# Designing a minibinder for an Acinetobacter DUF2087 domain-containing protein

Target sequence: MNTTTSEITVHQQDLLVILQRLLKKKDFTLKNLKQEEFQTCLGLASLTIPSSQILNEKDVNQALKHWLNSTGSILWIDHVELRRTLIDYGFLHRNLAGNEYQRLQLLDKHPAKTYIDLLSTMDIDVTVFKIKQQLEQQKLERMNQHMKGAH

Starting binder: MTFDEMEADMLRRHARILERQQENYRNAKSPEDKENYAEGYIMLKAKVKRSHEEFLAARRAAEQ

Predicted starting complex, target first:
Amino acid sequence: MNTTTSEITVHQQDLLVILQRLLKKKDFTLKNLKQEEFQTCLGLASLTIPSSQILNEKDVNQALKHWLNSTGSILWIDHVELRRTLIDYGFLHRNLAGNEYQRLQLLDKHPAKTYIDLLSTMDIDVTVFKIKQQLEQQKLERMNQHMKGAH
Amino acid sequence: MTFDEMEADMLRRHARILERQQENYRNAKSPEDKENYAEGYIMLKAKVKRSHEEFLAARRAAEQ
Repeated sequence: MNTTTSEITVHQQDLLVILQRLLKKKDFTLKNLKQEEFQTCLGLASLTIPSSQILNEKDVNQALKHWLNSTGSILWIDHVELRRTLIDYGFLHRNLAGNEYQRLQLLDKHPAKTYIDLLSTMDIDVTVFKIKQQLEQQKLERMNQHMKGAH
Repeated sequence: MTFDEMEADMLRRHARILERQQENYRNAKSPEDKENYAEGYIMLKAKVKRSHEEFLAARRAAEQ
């Protein structure tokens, strides 16, 4: 009973470390990500798509554009590349006709499964916002120290 | 790294990102893909502008 709570906390801490690494990167593209960061980034993006709805391409594009301008603003690619990558890596399903898109529950074997399940239990936008604010403050402190020490 | 060097590095990286987006636009095979890449360029260009403005504001605060 008590080990379940401790296991959730450990997995959440591991996930927070990955998120901090990811969000600390400068204006990155998907090519710049190591495997764990890549899967976590795609998982974050996929959660902006409602899991129970079938969407057309226009609605998927609008959700991804919104995410890229908000929670995902550190990822500097467009929504077309993001959408194609989400499909290629199993986060988003497109039917054979190409007119229906759906985010499905990840399979147990999917490398992002555990972290996406944890992300789904969190207030993701608040968590990402807090990490972004932390990193911005650290950046400003480094810039202030750079001025004092270099000049 | 000085503030001038930081700014130059940021502008260089963002120019590369915008160039990549223009290449995607030029290489797109359908009118729908071209339209989507054009929207992406507008979005990325706005990010470049906002990022640069934020840098300049942070620089002003640190220098005063």

Every structure and outcome here is a computer prediction, not a laboratory measurement.

## 1. R20D

R20, on the binder's first helix, forms a salt bridge with target E81 and lies near the like-charged K31. With aspartate here, predicted binding is about unchanged, so the starting design stays. The variant has no reliably modelled pose, however, so the tie is weak evidence that the salt bridge is dispensable.

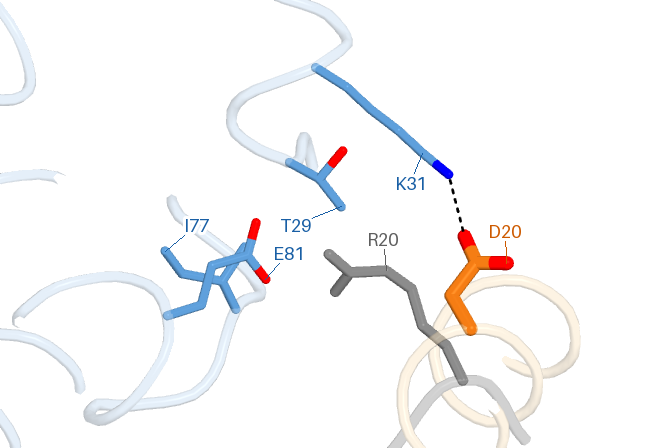
R20D beside target T29, K31, I77 and E81, with the old side chain gray, the new one orange and target residues blue. Only one of the repeated predictions is pictured each time, with dashes for its possible hydrogen bonds; a bond that most other predictions lack is treated as absent in the text.

## 2. F3A

Binder F3, early in the first helix, rests against target M143 and M147. The alanine variant performs much like the starting design in silico and is set aside. A3 makes no lasting contact, and binder A58 leaves M143, while binder E39 gains packing against target K65 and H79. The ring may contribute little, or these shifts may offset its loss.

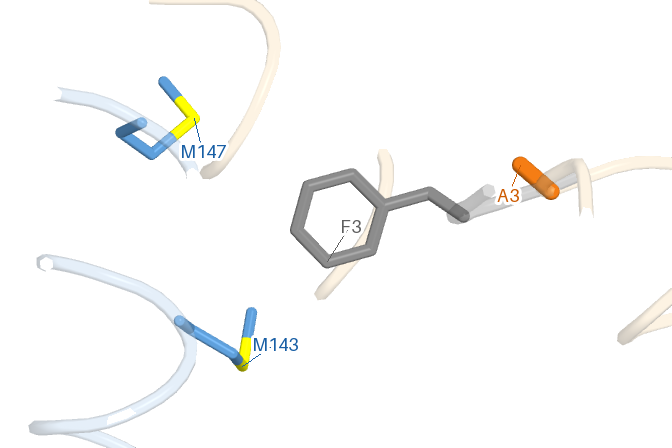
F3A with target M143 and M147.

## 3. V48A

On the binder's second helix, V48 packs against target W76. Trimming it to alanine is predicted to boost binding, and this becomes the best design so far. A48 still touches W76, and binder E39 gains packing against target K65. A methyl group may leave the bulky indole more room, and alanine also suits a helix better than branched valine.

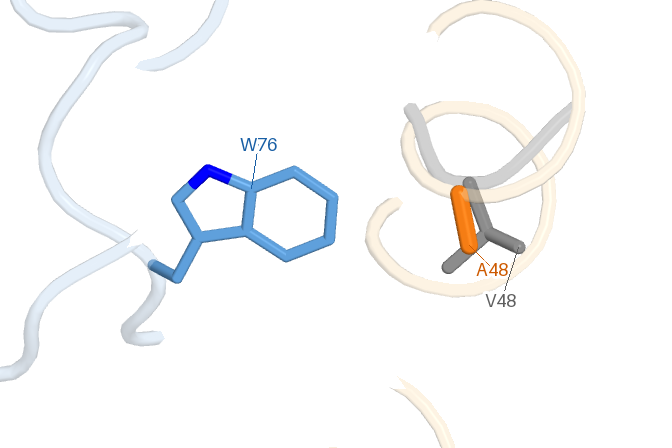
V48A with target W76.

## 4. L44A

Binder L44, a turn earlier, also leans on target W76. Alanine here leaves predicted binding roughly level and is not kept. A44 only grazes the indole. Meanwhile binder I17 gains contact with target D27, and binder N24 replaces Q21 in hydrogen bonding to target D78, a rearrangement that may compensate.

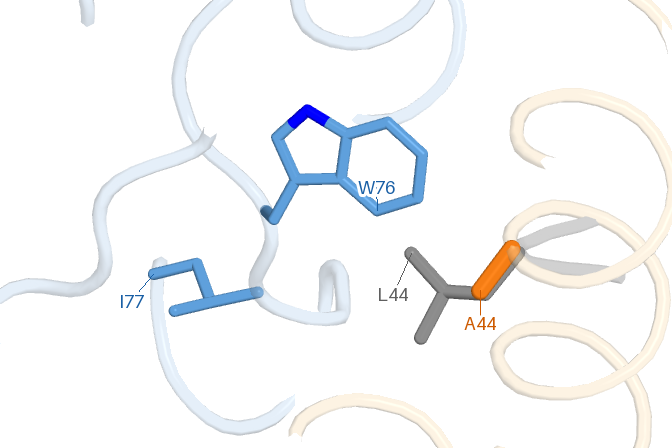
L44A with target W76 and I77.

## 5. I17V

Binder I17 meets target W76 from the first helix. The valine variant underperforms the best design so far in silico, so isoleucine stays. V17 still reaches W76, and binder L44 adds contact with target I77, so no lost partner explains the drop. Perhaps the shorter side chain covers the indole less snugly.

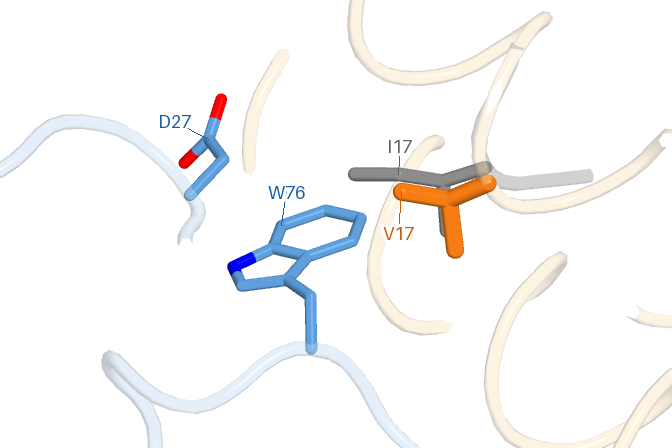
I17V with target D27 and W76.

## 6. N24M

N24, farther along the binder's first helix, has no consistent target partner. Methionine is predicted to boost binding and joins A48 in the best design so far. M24 packs against target E81, plausibly because its longer, flexible side chain can lie along the nonpolar stem of the glutamate.

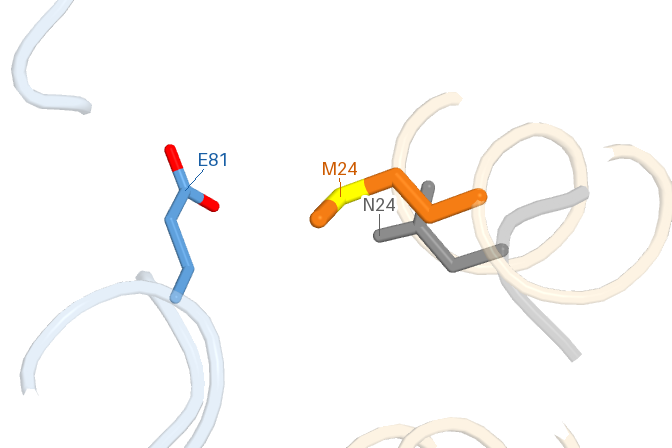
N24M with target E81.

## 7. D9F

Binder D9, in the first helix, just brushes target K26. Phenylalanine is predicted to diminish binding sharply and is dropped. F9 finds no steady partner, and binder R13 shifts its packing from target K26 to D27. These small changes hardly explain so large an effect, though the acid may help balance the nearby positive charges.

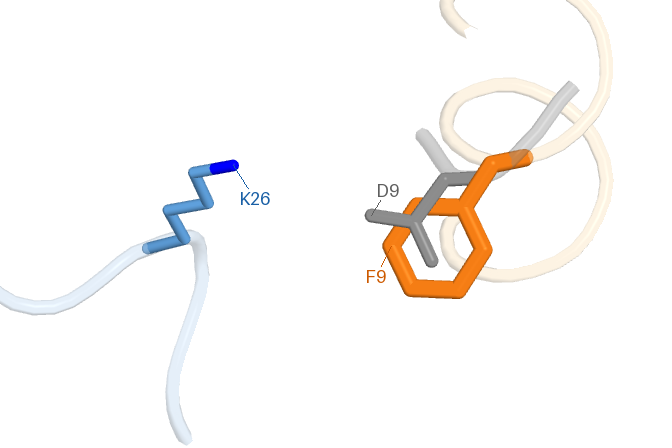
D9F with target K26.

## 8. R13E

Binder R13 forms a salt bridge with target D27 and packs against K26 despite their shared charge. In silico, the glutamate variant underperforms by a wide margin and is discarded. No dependable pose emerges. Losing arginine's fit to D27 is the likely cause, and an acid could also repel that aspartate.

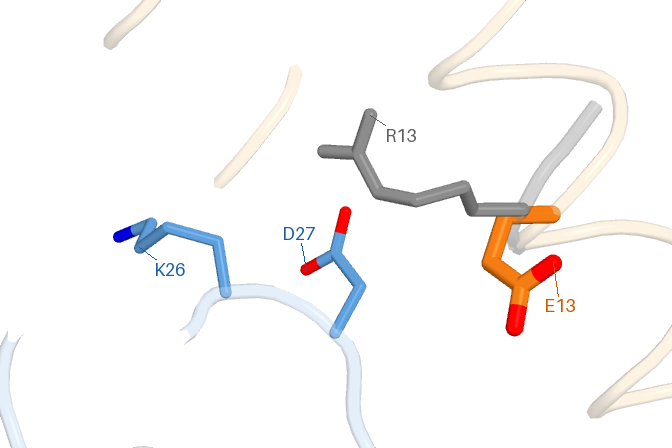
R13E with target K26 and D27.

## 9. F3W

Binder F3, which lies against target M143 and M147, is now enlarged to tryptophan. Predicted binding hardly moves, and phenylalanine is retained. W3 keeps only M143, while binder A62 and E63 lose contact with target M143 and M147, respectively. Since alanine also made little difference, this position appears indifferent to size.

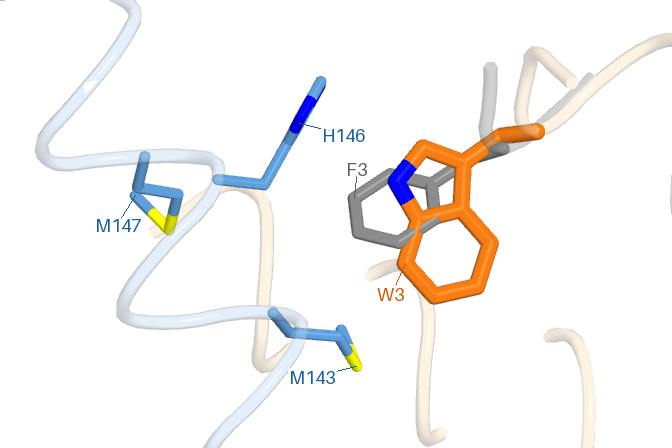
F3W with target M143, H146 and M147.

## 10. R13K

Lysine preserves the charge of binder R13, which pairs with target D27 alongside K26. The substitution is predicted to diminish binding severely and is not adopted. The model again cannot place the binder with confidence. Positive charge alone seems insufficient, suggesting that D27 needs the reach or the flat, hydrogen-bonding guanidinium group of arginine.

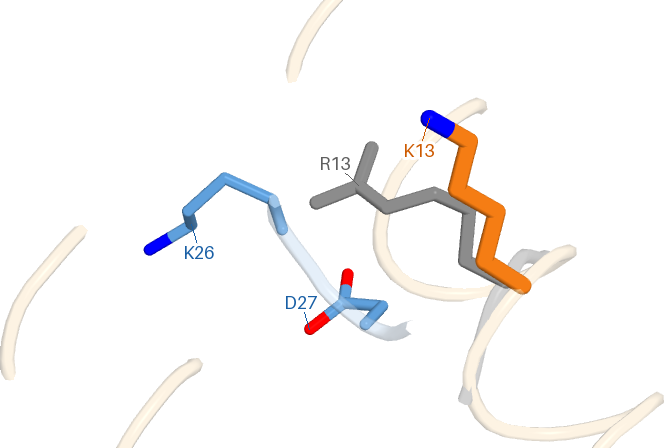
R13K with target K26 and D27.

## 11. R50Q

Binder R50, on the second helix, hydrogen bonds to target N69. The glutamine variant is on a par with the best design so far in silico, so R50 remains. Q50 makes no regular contact, but binder N36 gains a hydrogen bond to target H79, and binder A62 touches target N144. The bond to N69 looks replaceable.

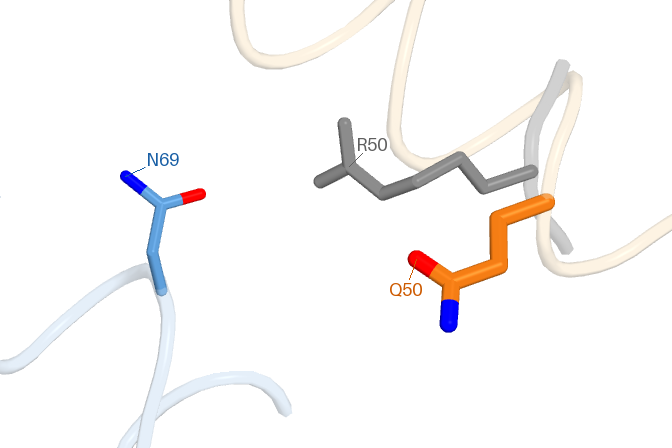
R50Q with target N69.

## 12. K47M

From the second helix, binder K47 hydrogen bonds to the backbone of target L68, S73 and L75, and packs against S73 and W76. A large drop in predicted binding follows the change to methionine, so lysine stays. The variant's pose is uncertain. Methionine offers a similar nonpolar stem but no ammonium tip, so the bonds to the backbone carbonyls are probably what matters.

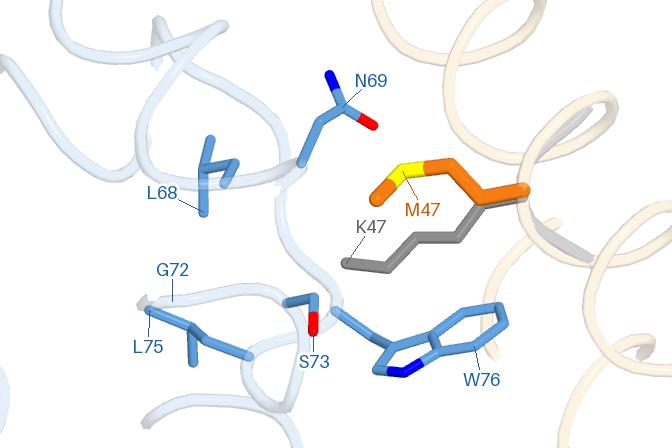
K47M laid onto the earlier design's pose, with target L68, N69, G72, S73, L75 and W76.

## 13. Q21F

Binder Q21, in the first helix, packs against target D78 and hydrogen bonds to it. The phenylalanine variant heavily underperforms in silico and goes no further. It has no trustworthy pose to inspect. Because Q21 lost this contact in the L44A variant at little predicted cost, crowding a carboxylate with a bulky nonpolar ring may matter more than the missing bond.

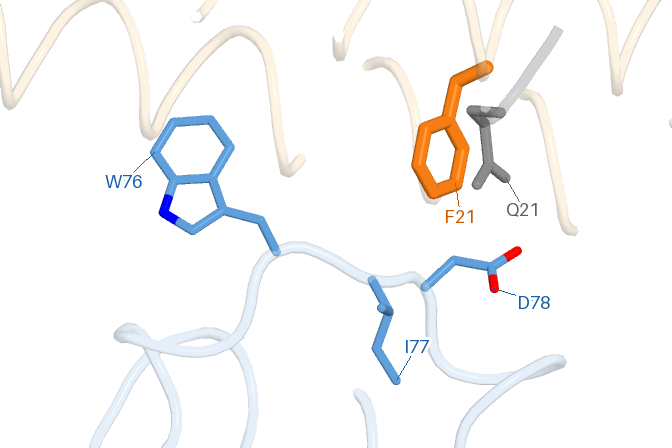
Q21F with target W76, I77 and D78.

## 14. R20E

In the best design so far, binder R20 still pairs with target E81. Glutamate here is predicted to diminish binding and is left behind. E20 has no stable contact, and trading a salt bridge for a like charge plausibly accounts for the decline. Aspartate tied earlier, but in a different background and with a doubtful pose, so the penalty for an acid may depend on context.

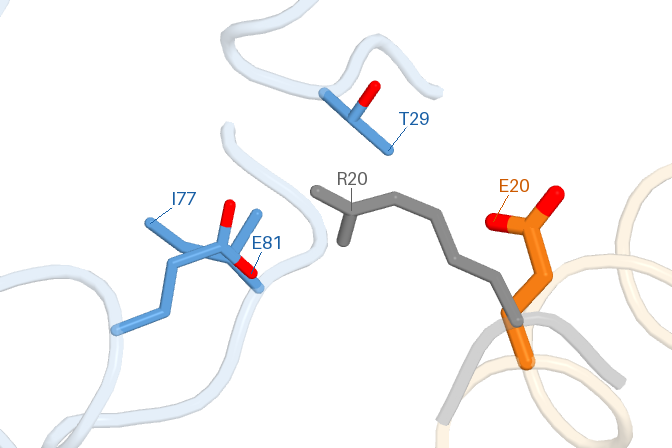
R20E with target T29, I77 and E81.

## 15. R13L

Leucine puts a nonpolar side chain where binder R13 meets target D27 and K26. This variant underperforms drastically in silico, and arginine is kept. Its placement on the target is unresolved. Acidic, basic and nonpolar replacements all fare similarly, pointing to a specific need for arginine.

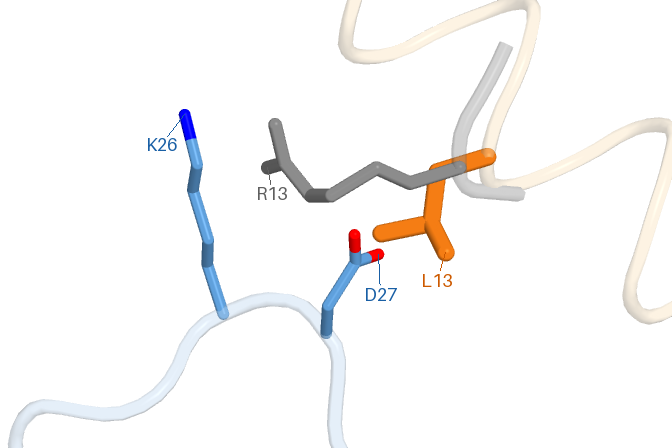
R13L with target K26 and D27.

## 16. M1L

M1, in the binder's N-terminal loop, makes only glancing contact with target H146. Leucine makes no appreciable difference to predicted binding and is not carried forward. L1 hydrogen bonds to H146 through the backbone, which needs no particular side chain, while binder K47 loses its bond to target L68. This terminal position seems permissive.

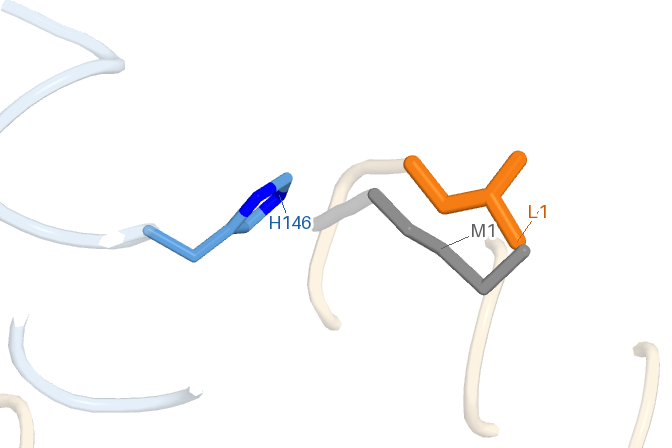
M1L with target H146.

## 17. Y37R

Binder Y37, on the second helix, packs against target V80 and hydrogen bonds to R84. Arginine is predicted to boost binding greatly, giving a new best design so far. R37 keeps the V80 contact, packs against target D78 and forms a salt bridge with it, which probably outweighs sitting near the positive R84. Elsewhere, binder R13 adds packing against target D27, binder N36 hydrogen bonds to target H79, and binder R50 releases target N69.

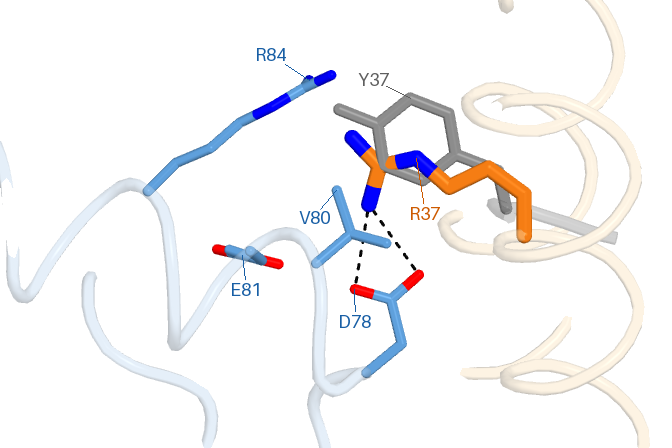
Y37R with target D78, V80, E81 and R84.

## The resulting design

The best design overall carries N24M+Y37R+V48A. It far outperforms the starting binder in silico, and its interface is modelled with confidence.

Final sequence: MTFDEMEADMLRRHARILERQQEMYRNAKSPEDKENRAEGYIMLKAKAKRSHEEFLAARRAAEQ

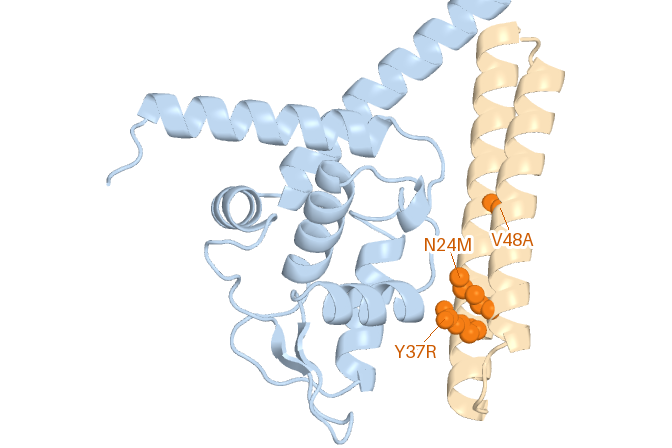
The final complex, with the target pale blue, the binder pale orange and the side chains that differ from the start as orange spheres.

## What this target wants

The predictions favor a binder that surrounds target W76 with well-fitted nonpolar side chains and supplies basic or hydrogen-bonding partners around it. Against the indole, they prefer isoleucine to valine at binder position 17 and alanine to valine at 48, while 44 accepts leucine or alanine.

The polar anchors appear to be binder R13 against target D27, K47 against the backbone of target L68, S73 and L75, and R37 and Q21 against target D78. Near target E81, the predictions favor keeping binder R20 and placing methionine at 24, although M24 makes no steady contact in the final model.

Binder positions 1, 3 and 50 tolerate the substitutions tried. The predictions argue against replacing R13, even with lysine, removing the charged tip of K47, putting glutamate at 20, or placing phenylalanine at 9 or 21.